The target here was an acyltransferase from Actinomycetes, possibly a single domain of a longer protein. The binder was a small protein of 65 residues, built from three helices. Every structure and every verdict below came from computation; nothing was tested at the bench, so whether any of these designs binds is unknown.

Target sequence: MEVEIVRFQRDASKRNLTRDLIMALASARLMPHRYRALLVSQAGVRVGEGVLFMGGIDIVGNAEVTFGRGVFVNHRCYFDAAAPITVGDNVQIGDNVRIITSTHEMGGPERRASKSLSLAVTIATGVWIGSGATVLPGLSVGQGCMIAAGSVVTRDCEDNGLYAGVPARRIREL

Starting design: MLSREDEIYIIAGEVLEFAKRYGLSKEETIKYFLNTLRMLMGPENFTEELMKEYYEKYKDEFLNS

Folding the sequences together gives this model.
């Protein structure tokens, strides 16, 4: 059951050792930044022209991940792709941002984290995500939004909004 | 700006660390190192002749670690 699932995933990932090496190189502190986008692409991620990743990038999971043209991803960002993650063109992502697609159904008091869920995240064109923000599973951040530093996005963000807080709220139209 | 030699040294170190972590054989480690160089530099810049040269240059470092 759980033991067999873990062993199966590890056995199935024998073909993924090259991918794991590539992502380790892409993330490495000393790796020159100009190589990171190529390495991320070789690990099976769709990477548009002019994308720049800083160090400490961590992309996990087997679902499709796409970065549009001109995206910038600052240091130590985490992308959990249990379900697809799509990042549109010209998105700017601050350091230590987390994009999460894994969650659980709410269970009873004996096990709150019950059935596993994987829900896709979309970050539309032109979005700016501030340092340390988190985007939770299944959400869309609309075109041109600015997500303030440290915010936790818990609901879809309509286009062209400034969102801030925990939980994030629309502060104003931009 | 790092020299090409410095970049290759960094790449070699990362490959060795990966090899230790995942239990790669020494031969697998050399293959991953050379393939990584070819991928990053391109086949026109990291030719088969250079791959052979680098294999000889680094084989003892990987095989004796």
């Amino acid at each position: 059951m759980e033991v067999e699932i873990v062993r199966f995933q590890r056995d199935a990932s024998k073909r993924n050792l090259t991918r794991d090496l590539i992502m380790a190189l892409a993330s490495a502190r000393l790796m020159p930044h100009r190589y990171r986008a190529l390495l991320v692409s070789q690990a099976g991620v769709r990477v548009g022209e002019g994308v720049l990743f800083m160090g400490g990038i961590d992309i996990v999971g087997n679902a499709e991940v796409t970065f549009g043209r001109g995206v910038f991803v600052n240091h130590r960002c985490y992308f959990d792709a249990a379900a697809p993650i799509t990042v549109g063109d010209n998105v700017q992502i601050g350091d230590n941002v987390r994009i999460i697609t894994s969650t659980h159904e709410m269970g009873g008091p004996e096990r709150r984290a019950s059935k596993s869920l994987s829900l896709a995240v979309t970050i539309a064109t032109g979005v700016w995500i501030g340092s340390g923000a988190t985007v939770l599973p299944g959400l869309s951040v609309g075109q041109g939004c600015m997500i303030a530093a440290g915010s936790v996005v818990t609901r879809d963000c309509e286009d062209n909004g400034l969102y801030a807080g925990v939980p994030a709220r629309r502060i104003r139209e931009l | 700006m790092l020299s090409r030699e410095d970049e290759i040294y960094i790449i070699a170190g990362e490959v060795l660390e990966f090899a230790k972590r995942y239990g790669l054989s020494k031969e697998e480690t050399i293959k991953y190192f050379l393939n990584t160089l070819r991928m990053l530099m391109g086949p026109e810049n990291f030719t088969e002749e250079l791959m052979k040269e680098y294999y000889e240059k680094y084989k003892d470092e990987f095989l004796n670690s």

How the starting design sat on the target could not be said: its modelled placement was too uncertain for any contact to be trusted. Each candidate below carried one or more replacements in the best design so far, called the parent. A candidate that was predicted to do better became the next parent; otherwise the parent stayed.

Candidate 1: F18L

The replacement F18L, on the binder's first helix, was likely an improvement, and the candidate became the parent. The binder now had a placement that could be read, with L18 resting against A24 and L25 of the target. Since the starting pose was unreliable, F18's old contacts are unknown. Leucine is a greasy side chain that suits greasy neighbors, which may be part of the reason.

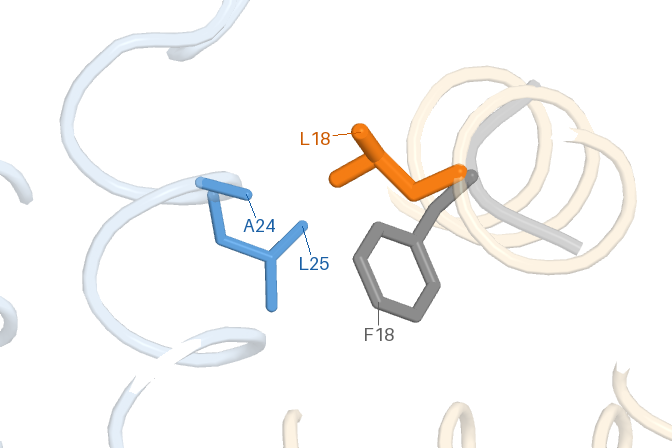
Close-up of F18L, with the old side chain gray, the new one orange and target residues A24 and L25 blue; the old binder is laid onto the new pose. Dashes in these pictures mark polar contacts in a single prediction; the text follows the consensus of the predictions, so the two can differ.

Candidate 2: V15I, F33M, T36I and M39L

Predicted affinity for the target after V15I, F33M, T36I and M39L improved, and all four were carried forward. On helix 1, V15 had only grazed the target's L25, while I15 sat firmly against it. On helix 2, I36 kept T36's contact with L25, and L39 exchanged M39's neighbor I22 for I5 and L38 while holding on to Q42. Position 33 had no lasting contact before or after. There were losses too: the binder's E14 gave up a hydrogen bond to the backbone of L30, and Y32 left L25. Extra greasy surface at 15 and 36 may have outweighed them, but the four replacements were not separated.

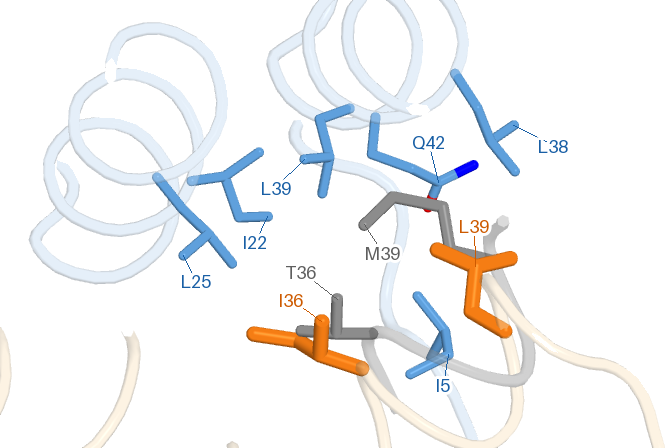
Close-up of T36I and M39L, with target residues I5, I22, L25, L38, L39 and Q42.

Candidate 3: I11M, Y22K, L40W and M51I

With I11M, Y22K, L40W and M51I together, binding to the target was predicted to be greatly diminished, and the parent stayed. In the parent, I11 lay against the target's M31 and Y35, Y22 against L17, and L40 against Y35, L38 and L39; M51, on helix 3, touched nothing lasting. The candidate had no dependable placement, so its new contacts can't be read. Lysine at 22 would have put a charge where a ring had met a leucine, which may have hurt, though any of the four could be to blame.

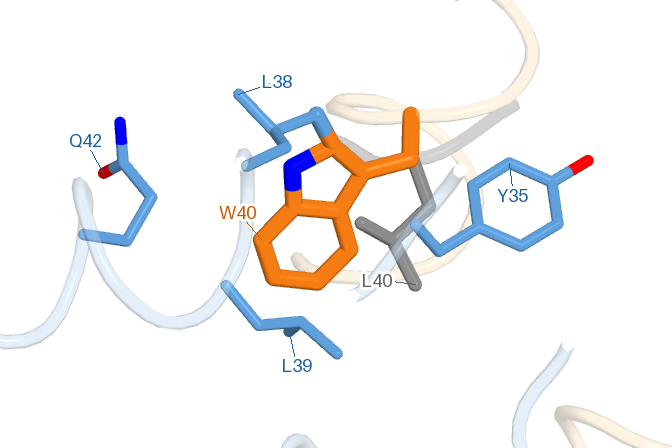
Close-up of L40W, with target residues Y35, L38, L39 and Q42.

Candidate 4: L39I and L40Y

The pair L39I and L40Y, neighbors on helix 2, was likely a severe setback, so the parent was kept. L39 had been in contact with the target's I5, L38 and Q42, and L40 with Y35, L38 and L39. Neither new side chain could be placed reliably. Tyrosine is bulkier than leucine and carries a polar hydroxyl, which may fit poorly among leucines. The subtler change at 39 can't be cleared, because the two were made together.

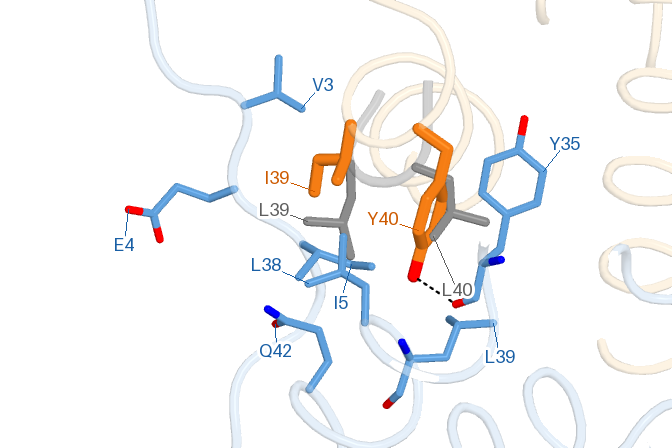
Close-up of L39I and L40Y, with target residues V3, E4, I5, Y35, L38, L39 and Q42.

Candidate 5: I11F, E14Q, E48D and M51L

Predicted affinity after I11F, E14Q, E48D and M51L was sharply reduced, and the parent stayed. Two of these positions mattered directly in the parent: I11 touched the target's M31 and Y35, and E14 lay against A28 and L30. E48 and M51, on helix 3, had no steady contact. The modelled placement was again lost. Phenylalanine is larger than isoleucine and may have crowded the spot beside M31 and Y35, but the loss of E14's charge came in the same step.

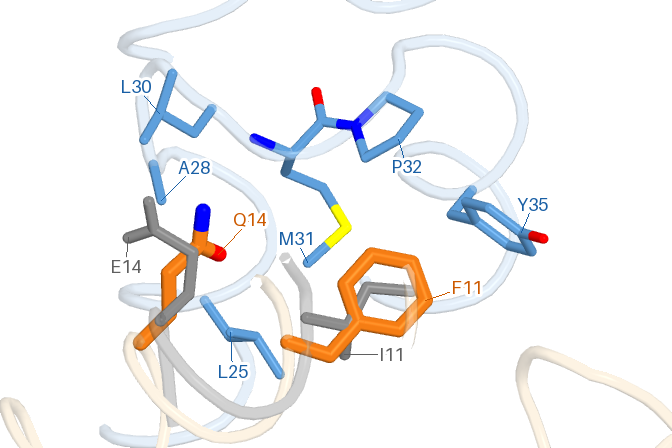
Close-up of I11F and E14Q, with target residues L25, A28, L30, M31, P32 and Y35.

Candidate 6: R4Q, L18A, Y32M and E48Q

With R4Q, L18A, Y32M and E48Q in place, predicted binding to the target was diminished, and the parent stayed. This time the pose remained readable. A18 touched the target's L21 and L25, where L18 had met A24 and L25; M32 kept Y32's contact with L21; positions 4 and 48 reached nothing steady in either version. Elsewhere, the binder's I36 lost its hold on L25. Alanine offers much less greasy surface than leucine, a plausible cause, though not an isolated one.

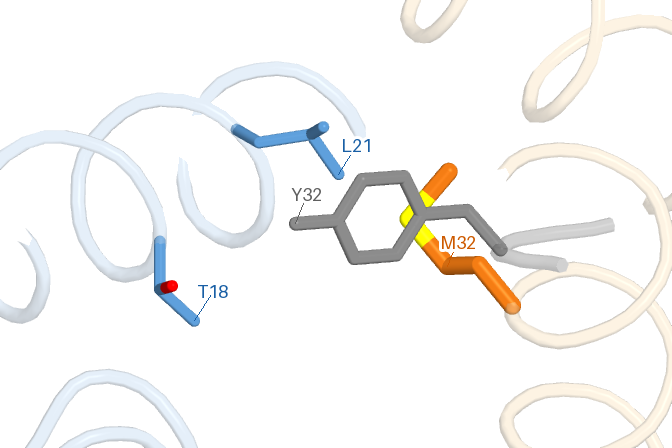
Close-up of Y32M, with target residues T18 and L21.

Candidate 7: I11F, Y32W, L34M and M51E

The set I11F, Y32W, L34M and M51E was likely a severe setback, leaving the parent in place. I11 had been against the target's M31 and Y35, and Y32 against L21, while L34 and M51 had no lasting contact. The candidate's own contacts could not be trusted. Two side chains at the interface grew at once, so crowding is a reasonable guess. I11F had now appeared in two candidates that fared very badly, but never alone.

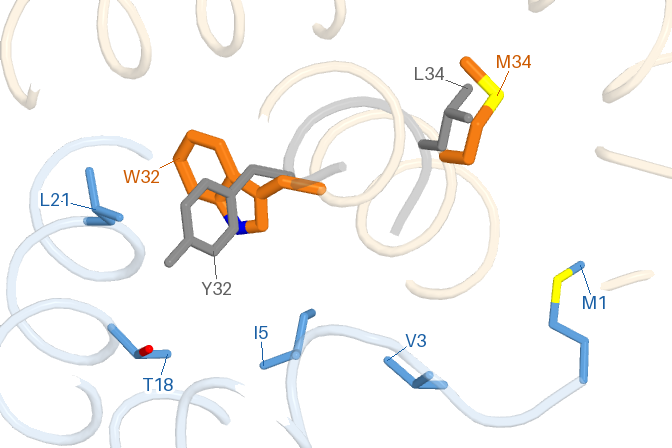
Close-up of Y32W and L34M, with target residues M1, V3, I5, T18 and L21.

Candidate 8: L24S and E48D

Predicted affinity for the target after L24S and E48D was greatly reduced, and the parent stayed. L24, in the loop between the first two helices, had made only a fleeting contact with the target's L21, and E48 had made none that lasted. Serine is small and polar, so it would give L21 little. Even so, losing so slight a contact hardly accounts for so large a drop, and the lack of a reliable pose leaves it unexplained.

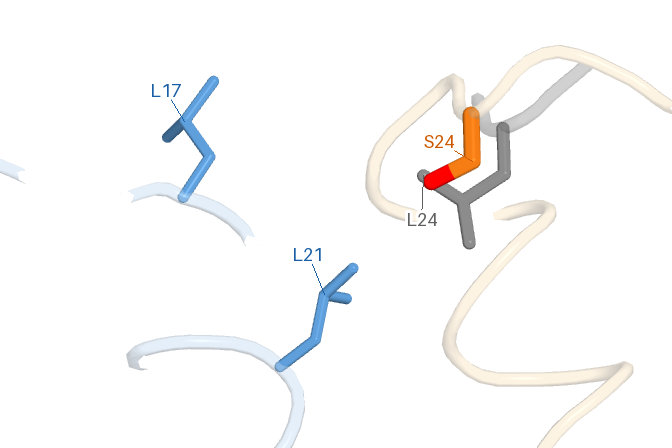
Close-up of L24S, with target residues L17 and L21.

Candidate 9: I15D

With the single replacement I15D, predicted binding to the target was diminished, and the parent was kept. I15 had sat squarely against L25 of the target; D15 only brushed it. A charged side chain is a poor partner for a leucine, which fits the result. Because nothing else changed, the effect belongs to this position alone.

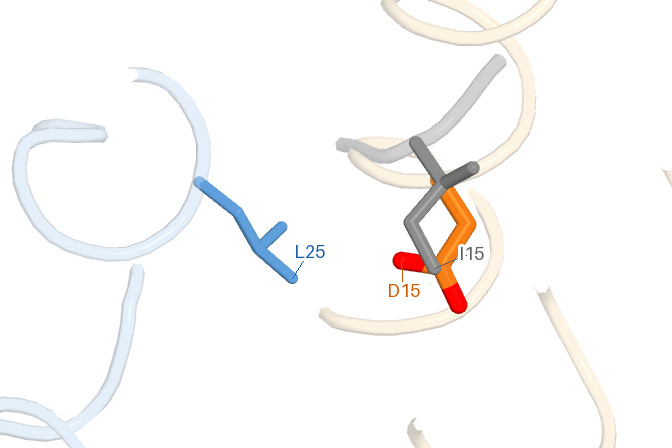
Close-up of I15D, with target residue L25.

Candidate 10: L24M, L34M, N35Q and R38L

The combination L24M, L34M, N35Q and R38L was likely a setback, and the parent stayed. Some contacts actually grew. M24 reached the target's F8, where L24 had grazed L21. N35 had contacted I5 and hydrogen-bonded to the backbone of E4; Q35 kept both and added V6, including its backbone. Against that, R38 had lain along V3 and L38 touched nothing steady, while position 34 was idle throughout. The lost V3 contact may have counted, but the contacts alone do not settle the matter.

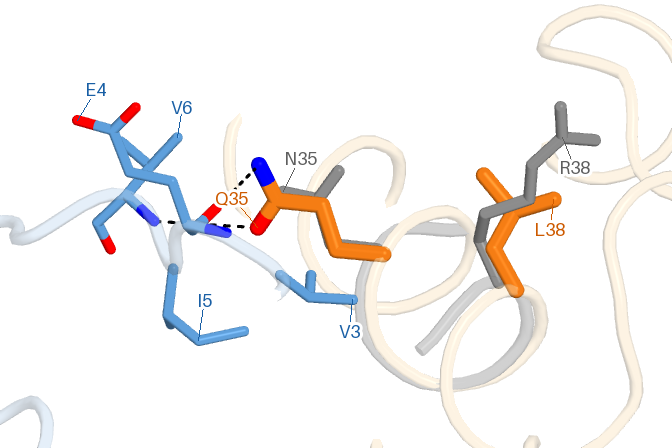
Close-up of N35Q and R38L, with target residues V3, E4, I5 and V6.

Candidate 11: L18I and Y32A

Predicted affinity after L18I and Y32A was reduced, and the parent stayed. I18 kept L18's contacts with the target's A24 and L25 and added L21. A32, by contrast, touched nothing steady, where Y32 had rested on L21. Alanine has no ring to offer, so the loss at 32 is the likelier cause, though the pair was not separated.

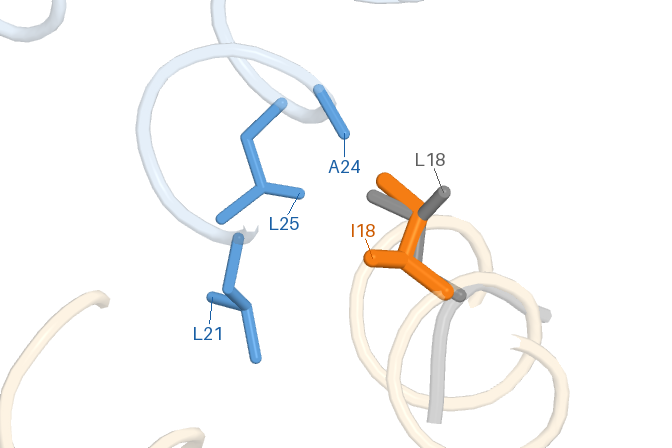
Close-up of L18I, with target residues L21, A24 and L25.

Candidate 12: E48W and M51K

With E48W and M51K, both on helix 3, predicted binding to the target was greatly diminished, and the parent stayed. Neither E48 nor M51 had held a steady contact, and the candidate had no trustworthy placement. The contacts therefore don't explain the result. It does show that positions away from the interface were not automatically free to change.

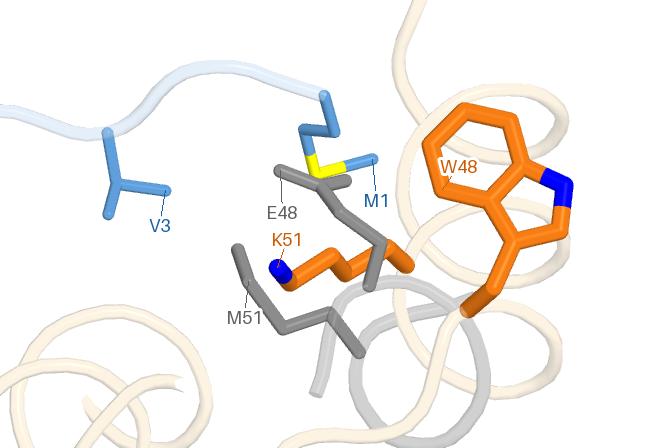
Close-up of E48W and M51K, with the variant laid onto the earlier design's pose and target residues M1 and V3.

Candidate 13: L24E and Y32F

The pair L24E and Y32F was likely a severe setback, and the parent remained. L24 had grazed the target's L21, and Y32 had rested on the same residue. No reliable pose was left to compare. Glutamate would bring a charge toward a leucine, while phenylalanine merely drops tyrosine's hydroxyl. The first looks the harsher change, but either could have contributed.

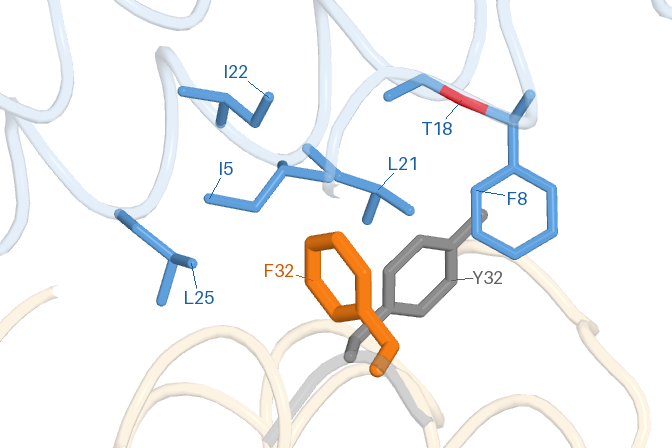
Close-up of Y32F, with target residues I5, F8, T18, L21, I22 and L25.

Candidate 14: I15V, L18K, Y22L and L40S

Predicted affinity for the target after I15V, L18K, Y22L and L40S was greatly reduced, and the parent stayed. All four positions were in use: I15 met the target's L25, L18 met A24 and L25, Y22 met L17, and L40 met Y35, L38 and L39. The candidate's placement was not dependable. A charge at 18 and a small polar group at 40 both suit greasy surroundings badly, which may explain much of the fall.

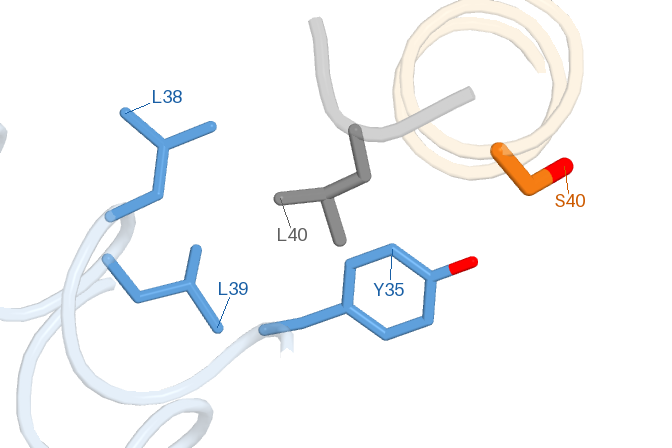
Close-up of L40S, with the variant laid onto the earlier design's pose and target residues Y35, L38 and L39.

Candidate 15: R4K and L18F

With R4K and L18F, predicted binding to the target was greatly enhanced, and the candidate became the new parent. F18 left A24 and L25 and settled against the target's L17, D20 and L21. The binder's E14 gained L25 and I36 gained L21, while I11 lost Y35 and N35 lost its hydrogen bond to the backbone of E4. Position 4 had no steady contact before or after. Phenylalanine's larger aromatic surface probably helped, although R4K came with it. This restored the residue that candidate 1 had removed, but in a binder since altered at 15, 33, 36 and 39, so the value of a side chain may depend on its surroundings.

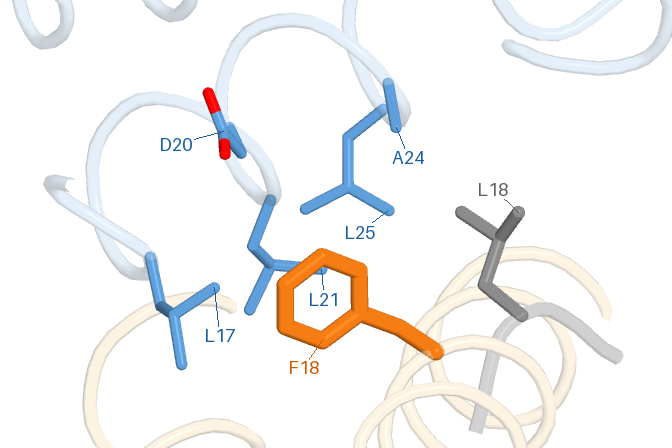
Close-up of L18F, with target residues L17, D20, L21, A24 and L25.

Candidate 16: E17K and I30L

The pair E17K and I30L was likely an improvement, and both were carried forward. Neither position, on helix 1 and helix 2 respectively, had a steady contact with the target before or after. The contacts give no reason for the gain, and the two replacements were not tested apart.

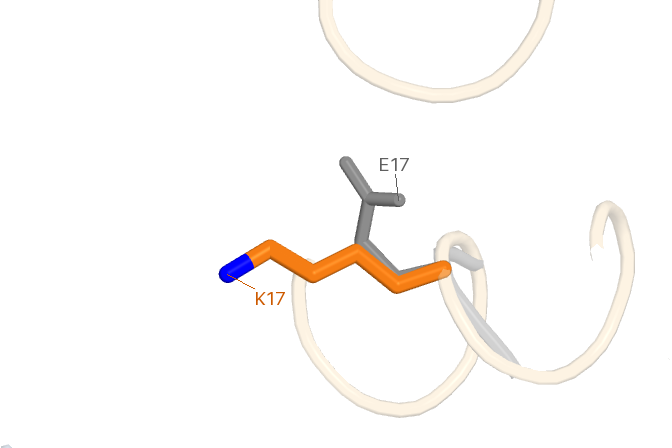
Close-up of E17K, with no target residue close enough to be drawn.

The final design

Candidate 16 was the overall best, predicted to be far better than the starting design and with a confidently modelled interface. It differed from the start by R4K, V15I, E17K, I30L, F33M, T36I and M39L; position 18 was phenylalanine again.

Final design: MLSKEDEIYIIAGEILKFAKRYGLSKEETLKYMLNILRLLMGPENFTEELMKEYYEKYKDEFLNS

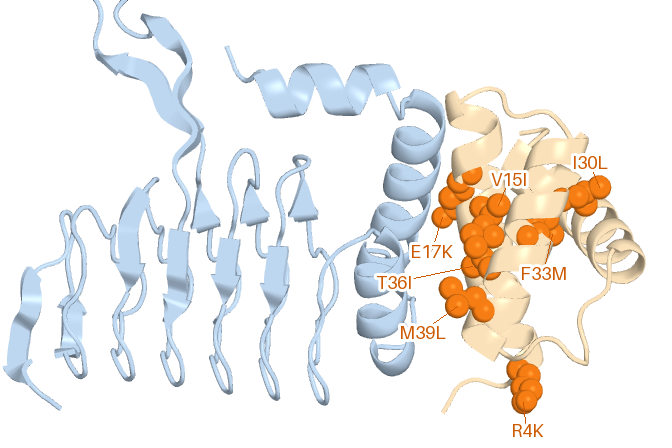
The whole final complex, with the target pale blue, the binder pale orange and the side chains that differ from the start shown as orange spheres.

What this target wants from a binder

The predictions favor a mostly greasy face built from the binder's first two helices. On helix 1, I10 and I11 met the target's L30 and M31, I15 met L25, F18 met L17, D20 and L21, and Y22 met L17. On helix 2, I36 covered L21, I22 and L25, L39 touched L38 and Q42, and L40 touched Y35, L38 and L39.

Position 15 has the clearest lesson: it favors isoleucine, and aspartate alone made the prediction worse. Position 18 favors a large greasy side chain, with phenylalanine best in the later background; alanine, isoleucine and lysine all appeared in candidates that lost, each with other changes. Position 40 favors leucine, since tryptophan, tyrosine and serine all came with severe losses, again in company. Position 11 favors isoleucine over methionine or phenylalanine with the same caveat, as does tyrosine at 22 over lysine or leucine.

A few polar groups also appear to earn their place. E7 formed a salt bridge with the target's R34 and a hydrogen bond with Y35, though no replacement tested it. E14 lay against L25 and A28, and its one replacement, glutamine, came in a losing group. Y32 touched T18 and L21 and hydrogen-bonded to T18; methionine, tryptophan, alanine and phenylalanine there all belonged to losing candidates.

What the predictions advise against is charge or small polar groups facing the target's leucines, and casual changes on helix 3, where E48W with M51K was costly for reasons the contacts don't show. Changing one position at a time would settle much that these combinations leave open.